Researcher: The target is a heavy metal-associated domain-containing protein from Ferrovibrio sp.: MLRIFVQNMTCGGCEKKIREGLSGIAGVEGVTVDRSQKRVHVVGPATEEEVIEIIKALGFSAEVLPARGSD

The starting design is an antibody Fv: VH: EVQLLESGGGLVQPGGSLRLSCAASGFDFRYYDMSWVRQAPGKGLEWVSAISGKEGKTYYADSVKGRFTISRDNSKNTLYLQMNSLRAEDTAVYYCAKVNGRLKAFDFWGQGTLVTVSS VL: DIVMTQSPDSLAVSLGERATINCKSSQSLVSDILDVNLLAWYQQKPGQPPKLLIYWASNRASGVPDRFSGSGSGTDFTLTISSLQAEDVAVYYCQQGYGIPFTFGQGTKVEIK

This is the structural model for those sequences.
């Protein structure tokens, strides 16, 4: 699971754009967005590089968060 | 390290057939849509066909529909183009291209294989 | 089919000078969901396959030098090479990804003056 902090994800429209943008990436099997914590979780074999590139291309910041032990 | 290598081009008479192959490596082939794009000598690029990674759905330019068949073998990481009823206007370099479905663009291309259709 | 028209067909530019290539589509290329323009630019050097330079009208692909930039929206797009280098001699193509069949402009040949 890839966990990403998106500092400027501040509205419902932002959340929708990120969810839709990431769902079209090859190898993405699931996207969970928590706007209150500004976090995005991506499930599947999609590469971190491609996910980060798309978030940035949509106009958002992206910071990869470390995995937690019970993720 | 994405690599695409086409083969199977050559000289063929009008009405003949050829089968092109494209060996893929450096990515998980089964997740990505693939495409053939051709370029007649001294001319521009023309999209020919695409096949989806998940469902194996196929798409064709009108100029080749009914004559060409795109297929893939995910166990061999190989894309194919069966070309039947070839015409002089099919003469081109045929490129295998990886589709980035999110970008709607071709992010990696092979070196191409030449098909010449001549009497 | 969406018709893609480039201008000029060819141009000659001195080393270090700006090259500008225009591309016009017969309809809007704006994605309804993402609000991005589904337009790509490719570079094809002599004897080589095309290489993706720009996607979504203005985003540089990985490894593409900063001197390449894309702009425009809707139906009118521009590729700019801010300071032409010798290795930039190539034919440049725009391509729409909005609809099938995917279509390309006719190409613009860039030469050193």
């Amino acid at each position: 699971m890839l966990r990403i902090f998106v500092q400027n994800m501040t509205c419902g429209g932002c959340e929708k754009k990120i969810r839709e943008g990431l769902s079209g990436i090859a190898g993405v099997e699931g996207v969970t967005v928590d706007r209150s914590q500004k976090r995005v979780h991506v499930v599947g074999p999609a590469t971190e590089e491609e996910v980060i590139e798309i978030i940035k291309a949509l106009g958002f910041s992206a910071e990869v968060l470390p995995a937690r032990g019970s993720d | 390290e994405v690599q695409l290598l086409e083969s199977g081009g050559g000289l063929v008479q009008p009405g003949g057939s050829l089968r092109l192959s494209c060996a893929a490596s450096g990515f998980d082939f089964r997740y990505y849509d693939m495409s053939w794009v051709r370029q007649a000598p001294g001319k521009g690029l023309e999209w020919v066909s695409a096949i989806s990674g998940k469902e194996g759905k196929t798409y064709y330019a009108d100029s080749v529909k009914g004559r060409f068949t795109i297929s893939r073998d995910n166990s061999k990481n190989t894309l194919y183009l069966q070309m039947n009823s070839l015409r002089a206007e099919d003469t081109a370099v045929y490129y295998c291209a990886k589709v980035n479905g999110r970008l709607k663009a071709f992010d990696f291309w092979g070196q191409g294989t030449l098909v010449t259709v001549s009497s | 089919d969406i018709v893609m028209t480039q201008s000029p067909d060819s141009l000659a530019v001195s080393l270090g000078e700006r090259a500008t290539i225009n591309c016009k589509s017969s309809q809007s290329l704006v994605s309804d969901i993402l609000d991005v323009n589904l337009l790509a630019w490719y570079q094809q050097k002599p004897g080589q396959p095309p290489k993706l330079l720009i996607y979504w009208a203005s985003n540089r692909a990985s490894g593409v030098p900063d001197r390449f930039s894309g702009s425009g929206s809707g139906t009118d797009f521009t590729l700019t090479i801010s300071s032409l280098q010798a290795e930039d001699v190539a034919v440049y193509y725009c391509q729409q990804g909005y609809g099938i069949p995917f279509t390309f402009g006719q190409g613009t040949k860039v030469e050193i003056k």

How does it sit?

Modeller: Structures and binding outcomes here are all computed predictions, not measurements. Numbering is sequential along each chain, and residues without a VH or VL label are the target's. The Fv covers two helices and neighboring loops. VH reaches the loop residues Ala26, Gly27 and Pro45, while its CDR-H3 spans the helices from Glu20 to Glu50 and Ile54. VL meets Glu20 and Gly21 on one helix and the stretch from Glu53 to Leu58 on the other.

Researcher: What does VH Arg102Asp + VL Leu34Lys do?

Modeller: VH Arg102 hydrogen-bonds to the Glu20 backbone and lies against Gly21, Gly24, Ile25 and Ile54. VL Leu34 touches Glu20, Gly21 and Leu58. The mutant is expected to be a far weaker binder, with no reliable pose. Both mutations put new charges against a largely nonpolar surface, so either could be responsible.

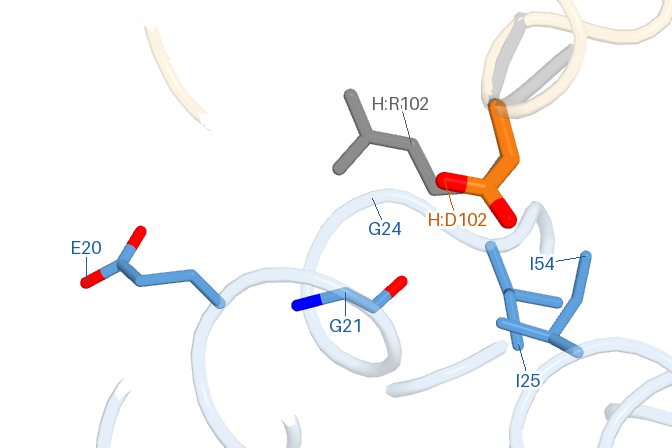
VH Arg102Asp overlaid on the earlier pose near Glu20, Gly24 and Ile54, with the old side chain gray, the new one orange and target residues blue. Only one of the repeated predictions is pictured each time, with dashes for its possible hydrogen bonds; the text follows the consensus of the predictions, so the two can differ.

Researcher: And VL Tyr55Asn?

Modeller: This framework tyrosine hydrogen-bonds to Glu53 and rests against it and Ala57. The mutation is computed to be unfavorable, and the pose becomes uncertain. Asparagine is probably too short to replace the ring and its hydroxyl.

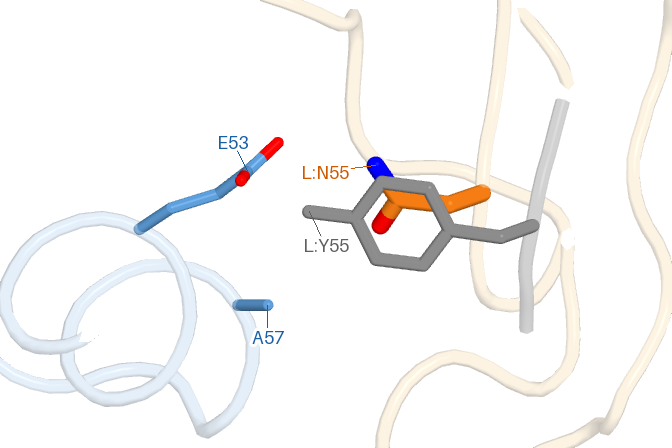
VL Tyr55Asn beside Glu53 and Ala57.

Researcher: What about VL Ser31Tyr?

Modeller: This CDR-L1 serine makes no consistent target contact. The mutation is computed to be favorable, giving a new running best. The tyrosine hydrogen-bonds to Glu20, presumably thanks to its longer reach. Elsewhere, VH Tyr31 gains a hydrogen bond to Glu29, and VL Leu34 now touches Lys17.

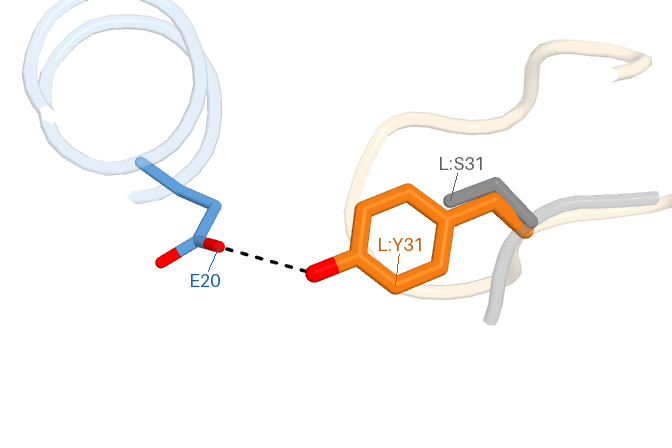
VL Ser31Tyr beside Glu20.

Researcher: How does VH Tyr31Leu + VL Ile33Thr compare with that?

Modeller: VH Tyr31, in CDR-H1, lies on Gly27 and Pro45 besides bonding to Glu29, and VL Ile33 touches Glu20. This mutant is expected to be a stronger binder and becomes the running best. Both new residues keep the packing, but the Glu29 bond disappears, as does the one from VL Tyr31 to Glu20. Threonine may suit an acidic neighbor better, though the contacts don't explain the gain and neither mutation can be credited alone.

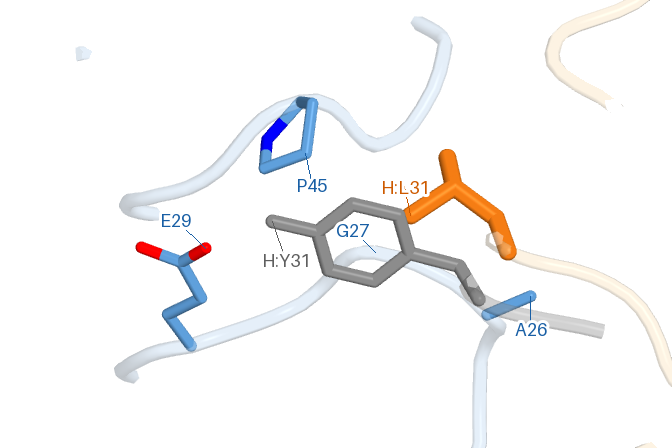
VH Tyr31Leu near Gly27, Glu29 and Pro45.

Researcher: Take VH Tyr32Arg + VL Val36Ile.

Modeller: In the running best, VH Tyr32 rests on Ala26 and hydrogen-bonds to Glu50, while VL Val36 grazes Leu58. Together the mutations are computed to be unfavorable. The arginine keeps Ala26 and forms a salt bridge with Glu50, and the isoleucine has no lasting contact. The bridge may not make up for the lost ring, but the two effects can't be separated.

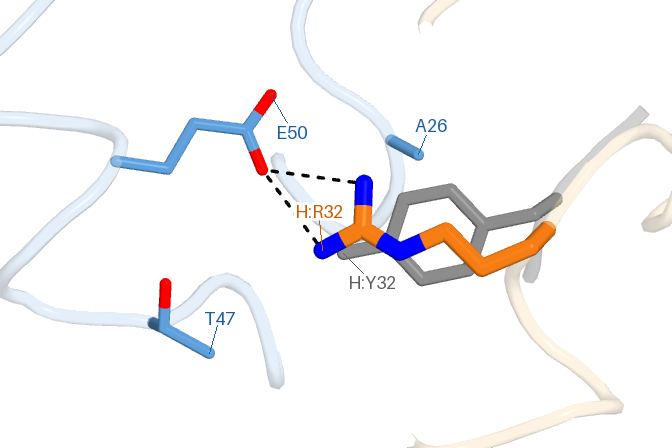
VH Tyr32Arg near Ala26, Thr47 and Glu50.

Researcher: What happens with VH Leu31Val?

Modeller: The leucine covers Gly27 and Pro45. With valine, the design is expected to be a weaker binder. It touches Ala26 instead, which suggests it is too short to span the original patch.

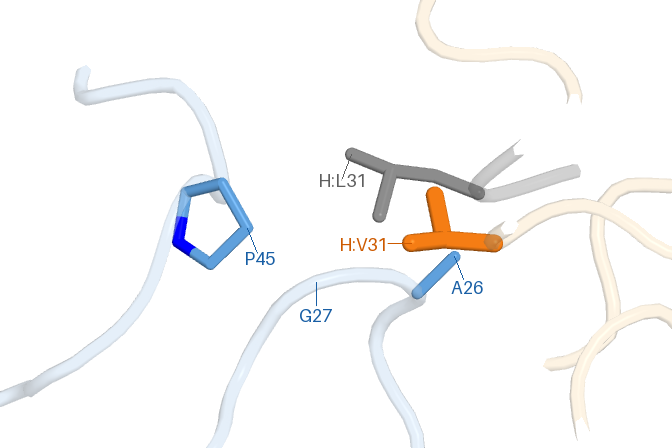
VH Leu31Val near Ala26, Gly27 and Pro45.

Researcher: And VH Gly101Asn + VH Arg102Gln?

Modeller: VH Gly101 only brushes Gly24, and VH Arg102 reaches from the Glu20 backbone to Ile25 and Ile54. The pair is computed to be unfavorable. The asparagine finds no regular partner. The glutamine bonds to the backbone of Glu20 and Gly21 and still touches Gly21 and Gly24, but loses both isoleucines, which may contribute.

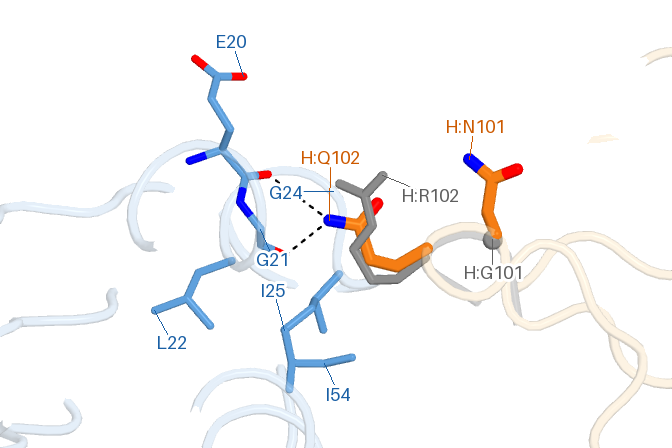
VH Gly101Asn + VH Arg102Gln near Glu20, Gly21, Gly24 and Ile54.

Researcher: How about VH Tyr32Gln + VH Arg102Tyr?

Modeller: That replaces the ring at Ala26 and Glu50 along with the arginine between the helices. A much weaker binder is expected, and no dependable pose emerges. A rigid ring may fit poorly where the arginine lay, although either mutation could be the cause.

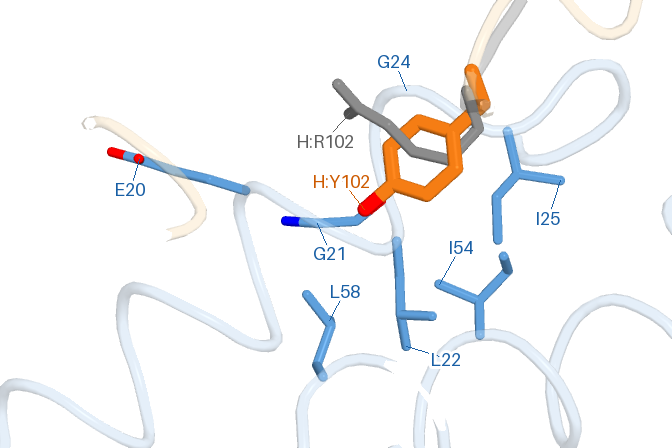
VH Arg102Tyr near Glu20, Gly24, Ile25 and Ile54.

Researcher: What does VH Arg102Lys do alone?

Modeller: It changes the group that bonds to the Glu20 backbone, keeping the positive charge. This is computed to be strongly unfavorable. Lysine retains that bond and the same packing partners, and adds a bond to the Ser23 backbone, so the contacts don't account for the loss. Arginine's flat guanidinium group may matter more than charge alone.

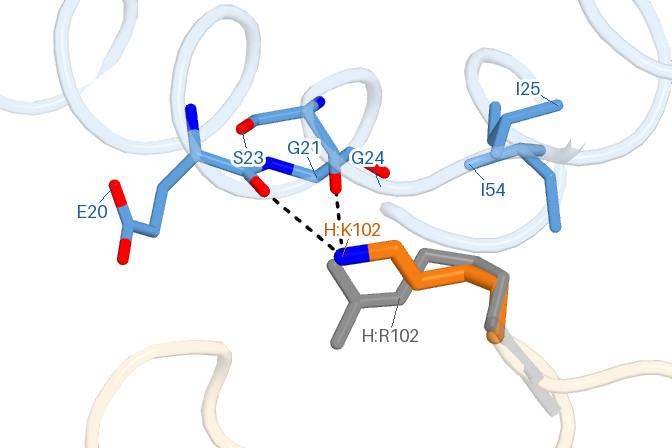
VH Arg102Lys near Glu20, Ser23, Gly24 and Ile54.

Researcher: Consider VH Leu103Asn + VL Leu34Gln.

Modeller: VH Leu103 lightly touches Ile54, and VL Leu34 sits against Lys17, Glu20, Gly21 and Leu58. The mutant is expected to be a far weaker binder, with no settled pose. Both leucines become polar amides, plausibly costing hydrophobic packing at one site or both.

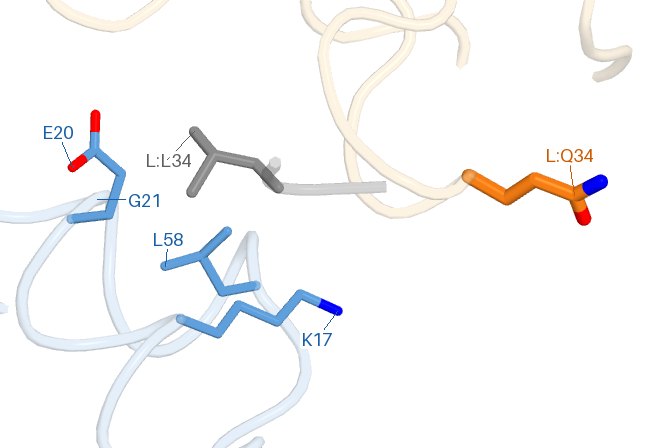
VL Leu34Gln overlaid on the earlier pose near Lys17, Glu20, Gly21 and Leu58.

Researcher: And VH Leu103His by itself?

Modeller: The leucine's only target contact is that light one with Ile54. Replacing it is computed to be highly unfavorable, leaving the pose in doubt. So small a contact hardly explains this; perhaps the leucine supports the shape of CDR-H3.

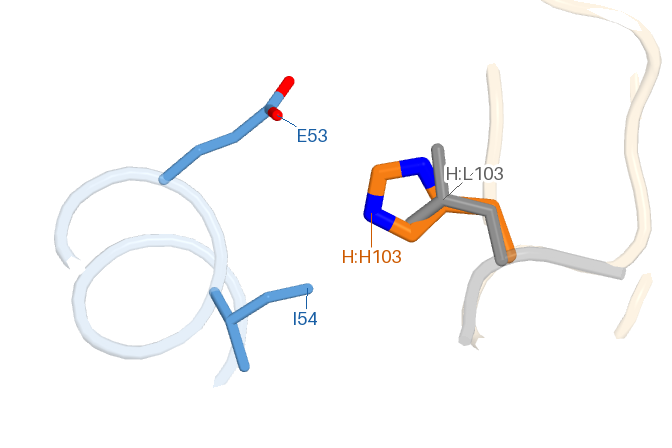
VH Leu103His near Glu53 and Ile54.

Researcher: What about VH Leu103His + VL Trp56Ile?

Modeller: Alongside that leucine at Ile54, this replaces the CDR-L2 tryptophan covering Ile54, Ala57 and Leu58. It is expected to be a much weaker binder than the running best, without a trustworthy pose. The histidine alone already does that, so the tryptophan's contribution remains unclear.

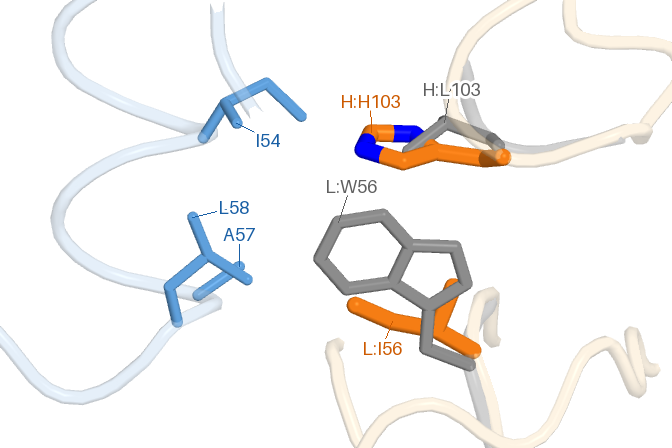
VH Leu103His + VL Trp56Ile overlaid on the earlier pose near Ile54, Ala57 and Leu58.

Researcher: How does VH Leu31Met + VL Leu34Thr fare?

Modeller: The VH leucine lies on Gly27 and Pro45, and the VL leucine stretches from Lys17 to Leu58. The combination is computed to be very unfavorable, and its placement is unreliable. Threonine may be too short and polar to bridge the helices, but the methionine could share the blame.

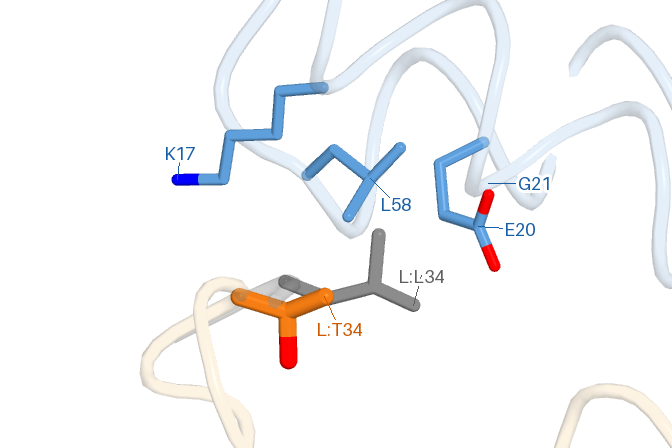
VL Leu34Thr overlaid on the earlier pose near Lys17, Glu20, Gly21 and Leu58.

Researcher: And VH Tyr32Leu?

Modeller: The tyrosine contacts Ala26 and bonds to Glu50. With leucine there, a far weaker binder is expected. It holds no consistent target contact, suggesting that hydrophobicity alone can't replace tyrosine's reach and hydroxyl.

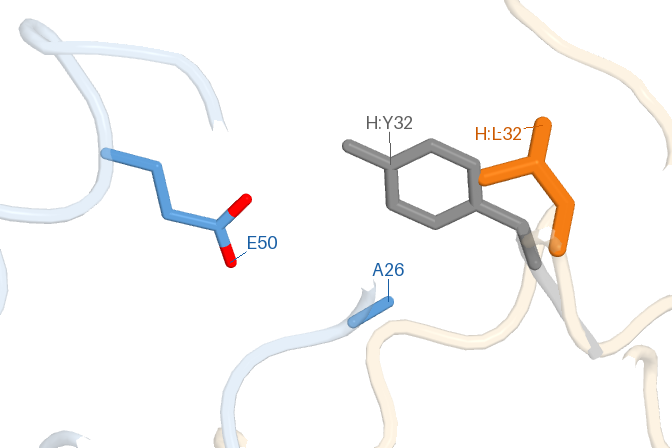
VH Tyr32Leu near Ala26 and Glu50.

Researcher: What of VH Tyr32Arg + VL Val36Phe?

Modeller: These replace the same tyrosine at Ala26 and Glu50 and the valine at the edge of Leu58. The pair is computed to be strongly unfavorable, with no clear pose. The same arginine does less harm alongside VL Val36Ile, so phenylalanine may crowd its surroundings.

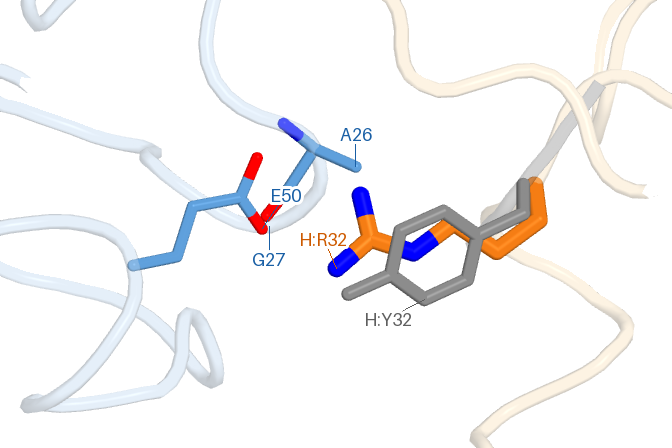
VH Tyr32Arg overlaid on the earlier pose near Ala26, Gly27 and Glu50.

Researcher: What does VH Asn100Arg do?

Modeller: This CDR-H3 asparagine hydrogen-bonds to Glu50. The mutant is expected to be a stronger binder and becomes the running best. The arginine lies against Glu50 and forms salt bridges with it and Glu53, while VH Tyr32 now packs against Glu50 too. A long, positive side chain probably suits these glutamates, which sit a helical turn apart.

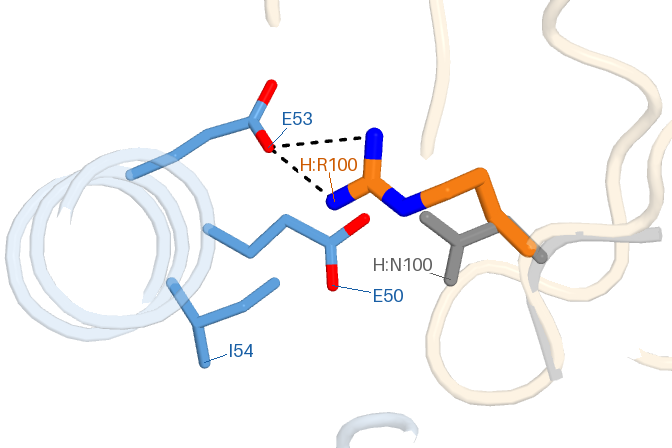
VH Asn100Arg near Glu50, Glu53 and Ile54.

Researcher: And VL Asn59Asp?

Modeller: This CDR-L2 asparagine rests on Ala57. The mutation is computed to be highly unfavorable, and the pose is no longer reliable. Aspartate has nearly the same shape, so its negative charge is the likely problem on this acidic helix.

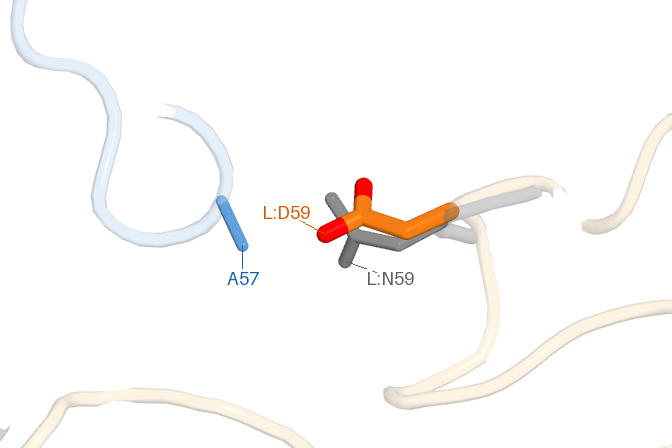
VL Asn59Asp overlaid on the earlier pose beside Ala57.

Researcher: Which design is best overall?

Modeller: It carries VH Tyr31Leu + VH Asn100Arg + VL Ser31Tyr + VL Ile33Thr. It has a confidently modelled interface and is expected to be a far stronger binder than the start.

Its sequences are: VH: EVQLLESGGGLVQPGGSLRLSCAASGFDFRLYDMSWVRQAPGKGLEWVSAISGKEGKTYYADSVKGRFTISRDNSKNTLYLQMNSLRAEDTAVYYCAKVRGRLKAFDFWGQGTLVTVSS VL: DIVMTQSPDSLAVSLGERATINCKSSQSLVYDTLDVNLLAWYQQKPGQPPKLLIYWASNRASGVPDRFSGSGSGTDFTLTISSLQAEDVAVYYCQQGYGIPFTFGQGTKVEIK

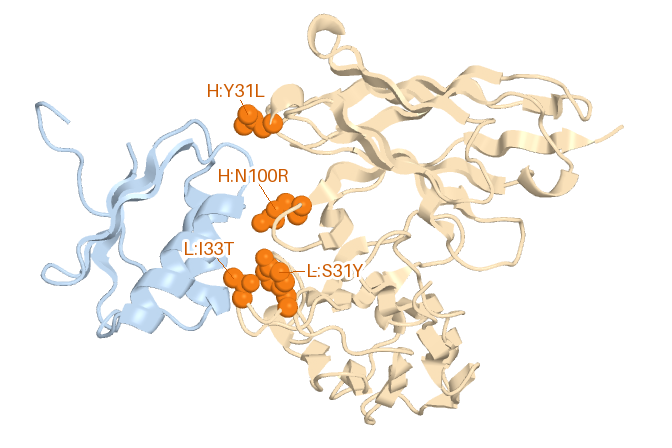
The final complex, with the target pale blue, the binder pale orange and side chains that differ from the start as orange spheres.

Researcher: So what does this target want from a binder?

Modeller: The predictions favor arginine at VH 100 for Glu50 and Glu53, with the tyrosines at VH 32 and VL 55 hydrogen-bonding to those glutamates. Between the helices they favor arginine specifically at VH 102, and leucine beside it at VH 103. Leucine at VH 31 covers Gly27 and Pro45. Near Glu20 they favor tyrosine at VL 31, though its hydrogen bond doesn't persist, and accept threonine at VL 33. VL Leu34 and VL Trp56 cover the nonpolar patch around Leu58, but are only ever changed in pairs with other residues, so their individual importance is less certain.

They disfavor shortening the side chains at VH 31, VH 32 or VL 55, making the interface leucines polar, adding bulk at VL 36, and placing an acid at VL 59. A conserved charge or an extra salt bridge is no guarantee of better predicted binding.